Target, an ASCH domain-containing protein from Halobacteria: MSEIDADDILPNDRVQQSVSDGEITQLTRGASNRYATEGDTFEIDGDAFEVAGVERRTLGDFTDADARREGSESLAAYKRRMQRVHPGDFTWDDTDEVLTYRFDRVD

Starting antibody Fv (H: marks heavy-chain residues, L: light-chain residues and no prefix the target's, each chain numbered sequentially): VH: EVQLVESGGGLVKPGGSLRLSCAASGFTFSKHNMHWVRQTPEKRLEWVATIQPDGDETYFPDSVKGRFTISRDNAKNSLYLQMNSLRAEDTAVYYCARLYKPPGKINITYIDVWGQGTTVTVSS VL: DIVMTQTPLSLSVTPGQPASISCKSSQRLLNYFLRRVLNWYLQKPGQSPQLLIYYASNRYSGVPDRFSGSGSGTDFTLKISRVEAEDVGVYYCMQRLQVPKTFGGGTKVEIK

The predicted pose of the binder on its target:
């Protein structure tokens, strides 16, 4: 367990704001790098958060519930958003390995 | 041995058209994103186009969008660039290049193989 | 557009001495599934570009270990621990995080 920078796990200011606002409680990243471990803590604008869990899985394991925890209305919307934010170099492949990070605000 | 060989370059007047080809060998062409990248006389490298493996999605910078079309024929292991309404600033050496993605690894992709290039000169 | 700024524009290096090339991006090279999509290429005189480093720090197959890449966020560095005559050419960084994909302006490396 350690204190980490929010920039280490949350890729941009928009995602950090969404975590801070409670709009997303989960973020999925590619599995080639582990950005955090369960129990790590970080701050966004003085508010404390904890990595409550890290799960290795594939894109094929994703559900509508996962998409909603990451700020999309559905899995279909999530897939469209991921293609839009990665233009030209990303195609959804159910076998691709990912790490899903869950976050809790810490009081 | 992975090889990419471009052809079809030449001298063309402004407003003209030219079609470039790239012949691929030594890999499963149909499984790779393919790119065109050009090098200007000033030696700047500029990305020109990307096409996905099945040909359904294509991407271009604003500088060529609407004038250039990228296509592929997977049965012939061939990549094409149709260039219309050519301008002097399109003068460059045009390279085709492949994107490699190892199986199951979403984050590990790279453009690794480039052809020898074909020269396009747009001049009065 | 992500602007890639390389410094220096040129280097003149005594054989056997180290060289260092900087590439700075106008925004972080980080996104959801993609991370540090920053490649380094060498174009030797009369040749097409060849891949040296992918994902900022990974050496491509067959690239000598005197080449190393490092960096994250917006600041990336290519180092050559001992420059050899065959290392002469122009070095380019490239980002593929977003369209348009963009290259640095190049760094010419020469032997004194």
């Amino acid at each position: 367990m350690s204190e980490i920078d929010a920039d280490d796990i949350l890729p941009n200011d928009r995602v950090q704001q969404s975590v801070s606002d409670g709009e997303i409680t989960q973020l999925t990243r590619g599995a080639s790098n582990r950005y955090a471990t369960e129990g790590d803590t970080f701050e966004i604008d003085g508010d404390a958060f904890e990595v409550a869990g890290v799960e290795r899985r594939t894109l094929g394991d994703f559900t509508d519930a996962d998409a909603r925890r990451e700020g999309s209305e559905s899995l279909a919307a999530y897939k469209r958003r991921m293609q839009r934010v990665h233009p030209g170099d990303f195609t959804w492949d159910d076998t691709d390995e990912v790490l899903t990070y869950r976050f809790d605000r810490v009081d | 041995e992975v090889q990419l060989v471009e052809s079809g370059g030449g001298l063309v007047k402004p407003g003209g058209s030219l079609r470039l080809s790239c012949a691929a060998s030594g890999f499963t062409f149909s499984k790779h994103n393919m790119h065109w990248v050009r090098q200007t006389p000033e030696k700047r490298l500029e990305w020109v186009a990307t096409i996905q493996p099945d040909g359904d999605e294509t991407y271009f910078p604003d500088s060529v969008k609407g004038r250039f079309t990228i296509s592929r024929d997977n049965a012939k292991n061939s990549l094409y660039l149709q260039m219309n309404s050519l301008r002097a600033e399109d003068t460059a050496v045009y390279y085709c290049a492949r994107l490699y993605k190892p199986p199951g690894k979403i984050n590990i992709t790279y453009i690794d193989v480039w052809g020898q290039g074909t020269t396009v000169t747009v001049s009065s | 557009d992500i602007v890639m700024t390389q410094t220096p524009l040129s280097l003149s290096v005594t054989p056997g001495q180290p060289a260092s090339i900087s590439c700075k991006s106008s925004q972080r090279l980080l996104n959801y599934f993609l991370r540090r999509v920053l490649n380094w290429y060498l174009q030797k005189p009369g040749q097409s570009p060849q891949l040296l480093i992918y994902y900022a720090s990974n050496r491509y197959s067959g690239v000598p270990d005197r080449f190393s890449g490092s960096g994250s966020g917006t600041d990336f560095t290519l180092k050559i621990s001992r420059v050899e005559a065959e290392d002469v050419g122009v070095y380019y960084c490239m980002q593929r995080l977003q369209v348009p994909k963009t290259f640095g302006g190049g760094t010419k490396v020469e032997i004194k």

All structures and binding outcomes here are computed predictions, not measurements.

## Trial 1: H:Ile106 and H:Thr109

Is the predicted effect of H:Ile106Leu + H:Thr109Tyr on affinity positive, negative or null?

Result: Positive, and this variant becomes the parent, the design on which further mutations are made. In CDR-H3, leucine keeps isoleucine's contacts with target Gly30, Leu59 and Asp96 and trades Phe90 for Val98. Where threonine had no steady partner, tyrosine lies against Asp89 and Phe90 and hydrogen-bonds to the Thr91 backbone. The ring's longer reach plausibly helps, though neither mutation is tested alone.

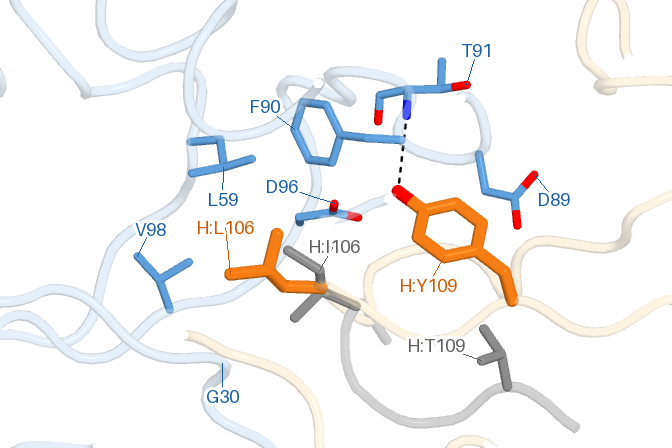
H:Ile106Leu + H:Thr109Tyr near Gly30, Leu59, Asp89, Phe90 and Val98, with old side chains gray, new ones orange and target residues blue. Each close-up shows one of several predicted models, with close polar atoms joined by dashes; some don't hold up in repeat predictions, and the text doesn't count them.

## Trial 2: H:Asn33

Could H:Asn33Gln give the binder a tighter predicted hold on the target?

Result: No, a far looser one, and the parent stays. This CDR-H1 asparagine hydrogen-bonds to target Thr91 and the Gly88 backbone. Glutamine carries the same amide one carbon farther out, which may spoil that geometry, but the variant cannot be placed reliably enough to tell.

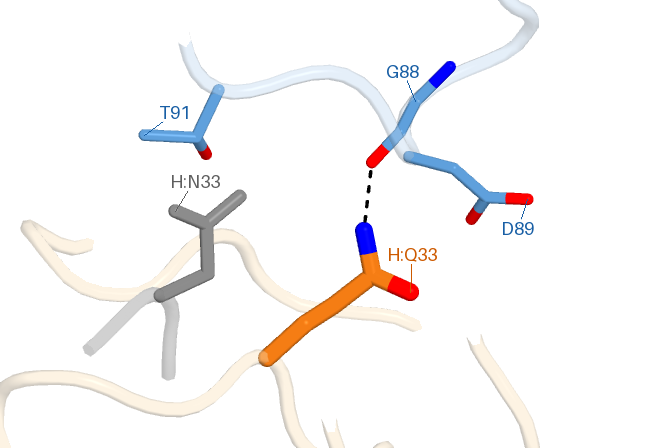
H:Asn33Gln beside target Gly88, Asp89 and Thr91.

## Trial 3: H:Gly104

Which tag fits the predicted binding of H:Gly104Arg: better, worse or tie?

Result: Better, and the mutation is kept. The backbone hydrogen bond between this CDR-H3 position and target Glu97 survives, while the new side chain rests against Glu97 and forms a salt bridge with it. The benefit could come from the charge or simply from having a side chain in place of flexible glycine.

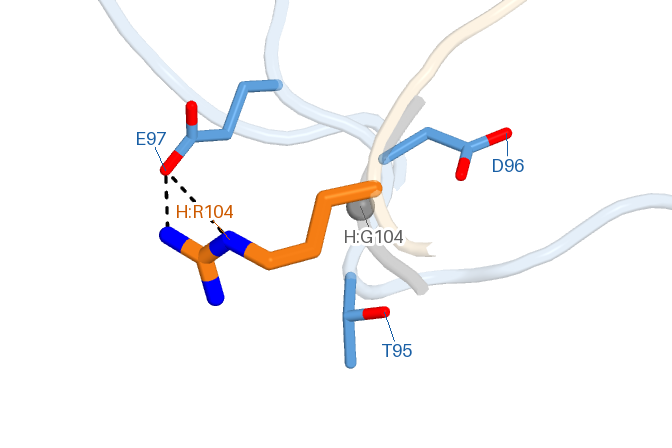
H:Gly104Arg beside target Thr95, Asp96 and Glu97.

## Trial 4: L:Arg35

Is the computed effect of L:Arg35Gln on affinity positive, negative or null?

Result: Positive, giving a new parent. The CDR-L1 arginine only grazes target Asp7 and Pro11, and glutamine has no steady contact in this model. Elsewhere, H:Lys105 gains a hydrogen bond to Ser32 and H:Leu106 reaches Arg29, while L:Asn31 loses its bond to the Val85 backbone. The local contacts do not explain the gain.

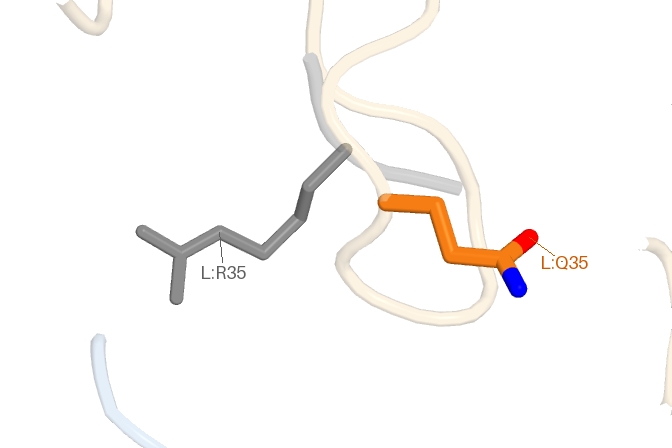
L:Arg35Gln, with the old binder laid onto the new pose and no target residue near enough to draw.

## Trial 5: H:Glu57 and L:Phe33

Could H:Glu57Tyr + L:Phe33Val tighten the modelled hold on the target?

Result: No, the hold stays similar, and neither is kept. In CDR-H2, tyrosine settles against target Gln83, which glutamate hardly reached. In CDR-L1, valine keeps His86 but gives up phenylalanine's contacts with Met82 and Phe90, instead touching Arg29 and bonding through its backbone to Tyr35. Gains and losses may cancel.

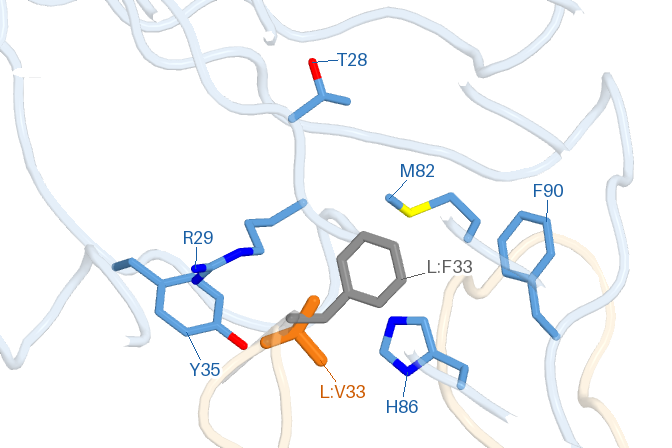
L:Phe33Val among target Arg29, Tyr35, Met82, His86 and Phe90.

## Trial 6: H:Lys101 and L:Leu34

Is H:Lys101Arg + L:Leu34Arg predicted to bind better, bind worse or tie?

Result: Much worse, so both are dropped. In CDR-H3, arginine retains lysine's salt bridges to target Asp93 and Asp96 and adds contact with Thr91. In CDR-L1, arginine gains a salt bridge to Asp7 and a bond to the Pro11 backbone, but abandons leucine's contacts with Ile9, Arg29 and Tyr35. New polar links may not repay the lost packing, although the blame cannot be assigned to either mutation.

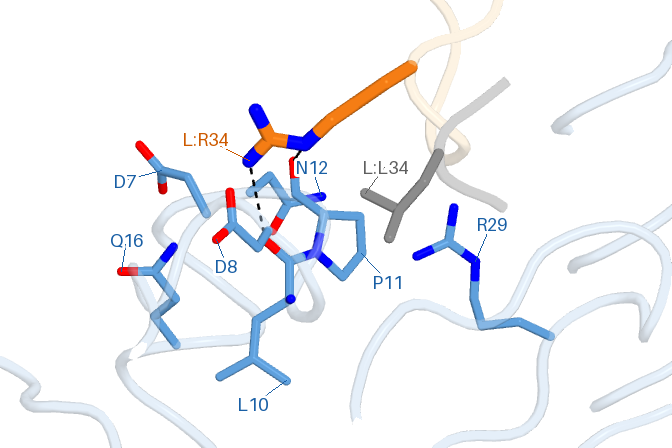
L:Leu34Arg near target Asp7, Pro11 and Arg29.

## Trial 7: H:Lys101 and L:Val99

Is the expected effect of H:Lys101Tyr + L:Val99Ile on affinity positive, negative or null?

Result: Negative, and the parent stands. Tyrosine touches and hydrogen-bonds to target Thr91, but a neutral ring cannot replace lysine's salt bridges to Asp93 and Asp96. In CDR-L3, isoleucine meets Pro87 just as valine does. Losing the charge beside an acidic patch is the likelier cause, though it is not isolated.

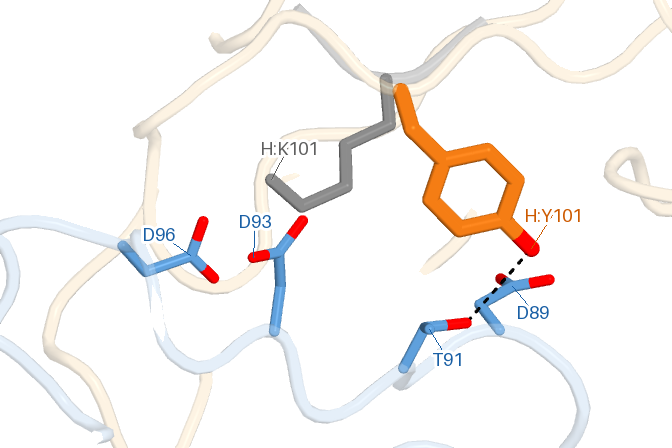
H:Lys101Tyr near target Thr91, Asp93 and Asp96.

## Trial 8: H:Arg104 and L:Arg28

Could H:Arg104Asn + L:Arg28Lys give a tighter predicted hold?

Result: No, it stays about the same, and both arginines remain. Asparagine loses the salt bridge to target Glu97 but still touches that residue, keeps the backbone bond and adds a hydrogen bond to Thr95. The CDR-L1 mutation removes only a faint contact with Pro11. Positive charge therefore seems dispensable at H:104.

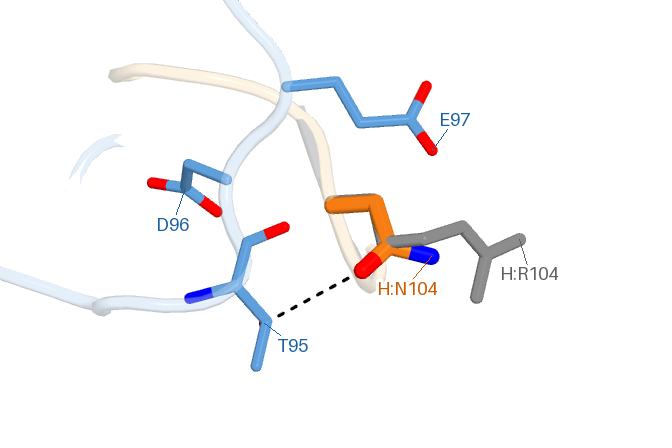
H:Arg104Asn beside target Thr95, Asp96 and Glu97.

## Trial 9: L:Leu34

Which tag suits the computed binding of L:Leu34Gly: better, worse or tie?

Result: Tie, so leucine stays. Its contacts with target Ile9, Pro11, Arg29 and Tyr35 shrink to a light brush with Pro11. Other contacts shift, including new bonds from H:Asn33 and H:Gln52 to the target backbone, which may compensate. Losing this leucine's packing thus seems insufficient by itself to explain trial 6.

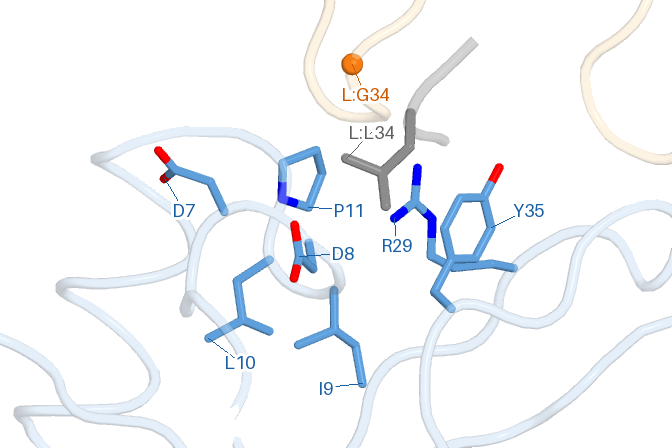
L:Leu34Gly near target Ile9, Pro11, Arg29 and Tyr35.

## Trial 10: H:Gln52

Is the modelled effect of H:Gln52Asn on affinity positive, negative or null?

Result: Null, and the parent is unchanged. The shorter CDR-H2 side chain loses its hydrogen bond to target Gln83 and finds no steady replacement. Nearby H:Glu57 picks up a bond to Gln83, perhaps covering the loss.

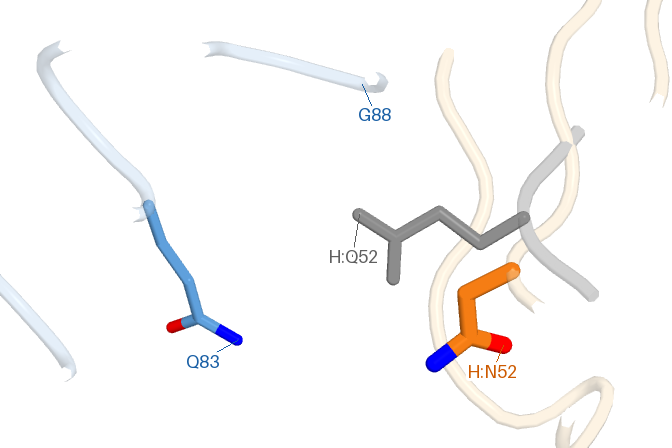
H:Gln52Asn near target Gln83 and Gly88.

## Trial 11: H:Leu106 and L:Arg96

Could H:Leu106Pro + L:Arg96Gln strengthen the predicted hold?

Result: No, it becomes far looser, and the pair is discarded. Proline keeps target Gly30 and Val98 and touches Asp96, but loses leucine's reach to Arg29 and Leu59. It may also constrain the loop unfavorably. In CDR-L3, arginine's salt bridge to Asp89 gives way to glancing contacts with Pro87 and Asp89. This trial alone cannot separate the two losses.

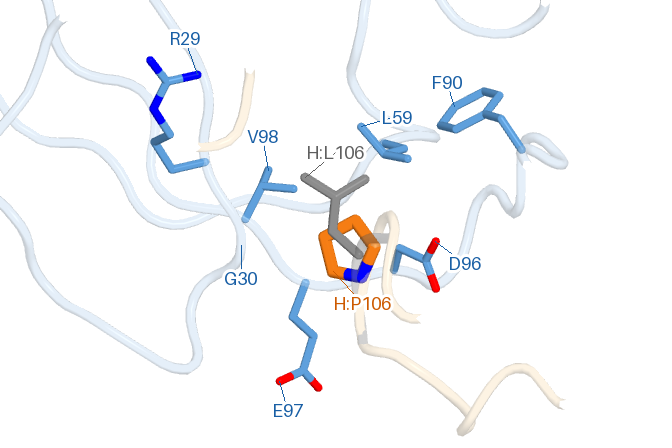
H:Leu106Pro among target Arg29, Gly30, Leu59, Asp96 and Val98.

## Trial 12: H:Leu106 and L:Arg96 again

Is H:Leu106Trp + L:Arg96Gln expected to bind better, bind worse or tie?

Result: Better, and both enter the parent. Tryptophan keeps leucine's contacts with target Arg29, Gly30, Leu59 and Val98 and extends to Thr28, Tyr78, Phe90 and Asp96. L:Gln96 holds Asp89 by a hydrogen bond in place of the salt bridge. Trial 11 shares that glutamine, so the gap between these two variants comes from tryptophan versus proline. The broad ring probably fills a largely hydrophobic hollow more completely.

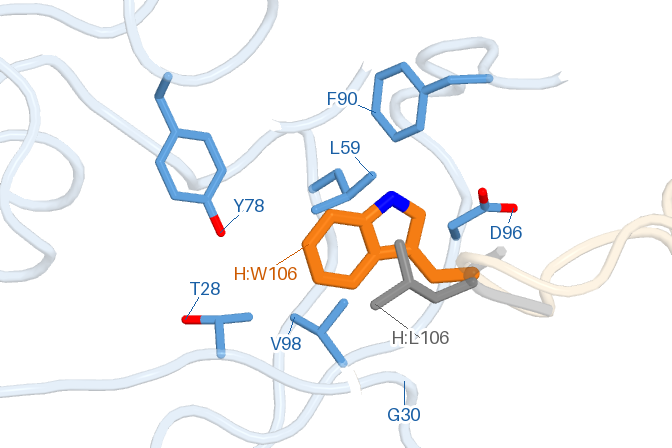
H:Leu106Trp among target Thr28, Leu59, Tyr78, Phe90 and Val98.

## Trial 13: L:Tyr32 and L:Gln96

Is the predicted effect of L:Tyr32Gln + L:Gln96His on affinity positive, negative or null?

Result: Strongly negative, and neither is adopted. The CDR-L1 tyrosine nestles among target Val15, Leu27, Met82 and Val85 and hydrogen-bonds to Arg81. Glutamine retains only Val85 and the bond from its own backbone to Arg29. Histidine loses the hydrogen bond to Asp89, and H:Trp106 slips off Tyr78 and Phe90. Removing a ring from a hydrophobic patch is a likely cost, but histidine may contribute.

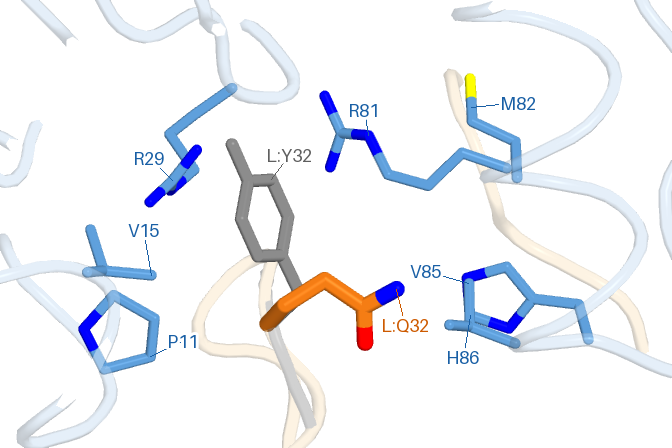
L:Tyr32Gln among target Val15, Arg29, Arg81, Met82 and Val85.

## Trial 14: H:Lys105

Could H:Lys105Arg give a tighter computed hold?

Result: No, the hold is similar, and lysine is retained. Both side chains merely skim target Ser32 and Asp96 from CDR-H3, so a swap that preserves the charge probably has little to alter.

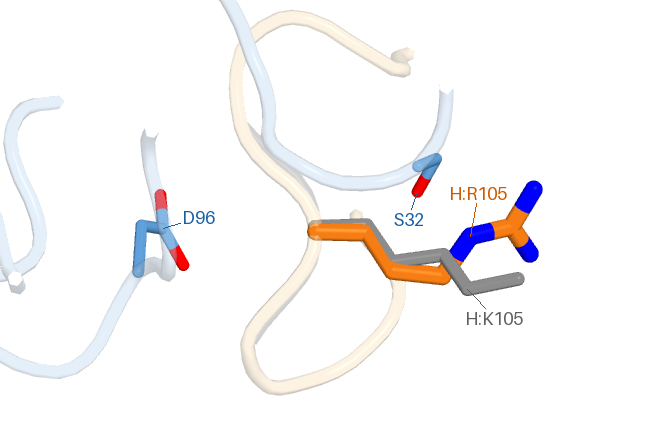
H:Lys105Arg near target Ser32 and Asp96.

## Trial 15: H:Tyr59

Which tag describes the predicted binding of H:Tyr59His: better, worse or tie?

Result: Tie, and tyrosine stays. Either ring at this CDR-H2 position rests on target Gly88. The variant loses hydrogen bonds from L:Gln96 to Asp89 and from L:Lys101 to the Pro87 backbone, without an evident net penalty.

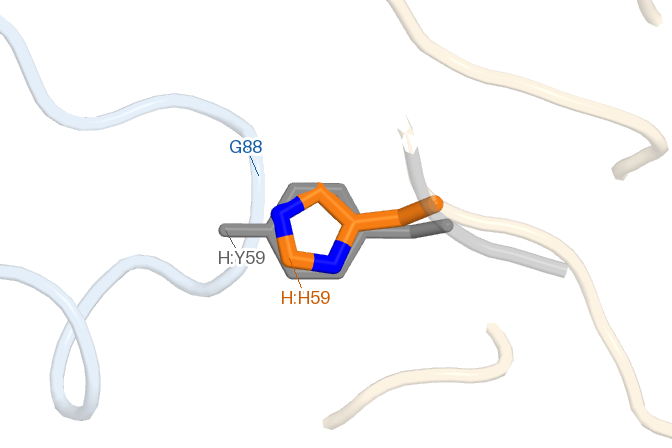
H:Tyr59His beside target Gly88.

## Trial 16: H:Arg104 and H:Trp106

Is the expected effect of H:Arg104Asn + H:Trp106Glu on affinity positive, negative or null?

Result: Strongly negative, so the parent stands. No dependable bound structure emerges, leaving the new contacts unknown. In the parent, arginine lies along target Asp96 and Glu97, and tryptophan sits among Leu59, Tyr78, Phe90 and Val98. Because asparagine is tolerated in trial 8, suspicion falls on glutamate, which would bring negative charge to a hydrophobic site beside Asp96.

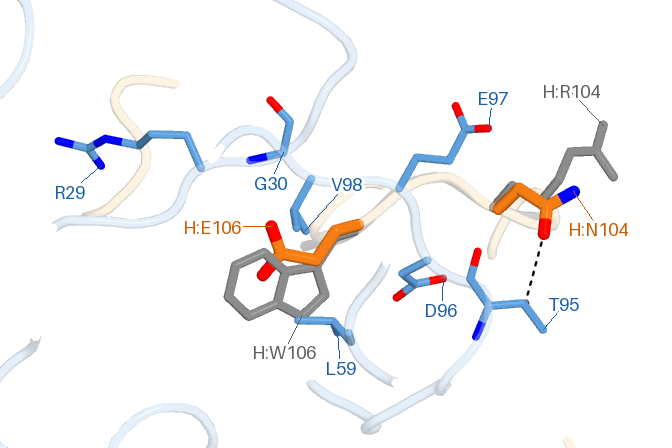
H:Arg104Asn + H:Trp106Glu near target Leu59, Asp96, Glu97 and Val98.

## What the target wants

The best design comes from trial 12 and is predicted to bind far better than the start, with a confidently modelled interface. It carries H:Gly104Arg + H:Ile106Trp + H:Thr109Tyr + L:Arg35Gln + L:Arg96Gln.

Final sequence: VH: EVQLVESGGGLVKPGGSLRLSCAASGFTFSKHNMHWVRQTPEKRLEWVATIQPDGDETYFPDSVKGRFTISRDNAKNSLYLQMNSLRAEDTAVYYCARLYKPPRKWNIYYIDVWGQGTTVTVSS VL: DIVMTQTPLSLSVTPGQPASISCKSSQRLLNYFLQRVLNWYLQKPGQSPQLLIYYASNRYSGVPDRFSGSGSGTDFTLKISRVEAEDVGVYYCMQQLQVPKTFGGGTKVEIK

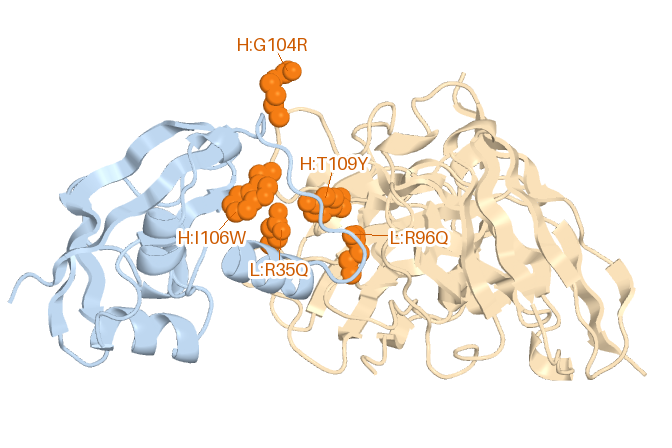
The whole final complex, with the target pale blue, the binder pale orange and side chains that differ from the start as orange spheres.

The predictions favor aromatic side chains at the heart of the interface: H:Trp106 among target Leu59, Tyr78, Phe90 and Val98; L:Tyr32 against Val15, Leu27, Met82 and Val85; and H:Tyr109 along His86, Asp89 and Phe90. The evidence is firmest for the tryptophan, since each tyrosine is tested only alongside another mutation.

Around these, they favor a short amide at H:33 for the Gly88 backbone, probably lysine at H:101 for Asp93 and Asp96, arginine or asparagine over glycine at H:104 beside Glu97, and glutamine over arginine at L:35. Conservative swaps at H:52, H:59 and H:105 make little predicted difference.

They disfavor glutamine at H:33 and proline at H:106. Paired mutations also caution against glutamate at H:106, glutamine at L:32, tyrosine at H:101, and arginines at H:101 and L:34 together.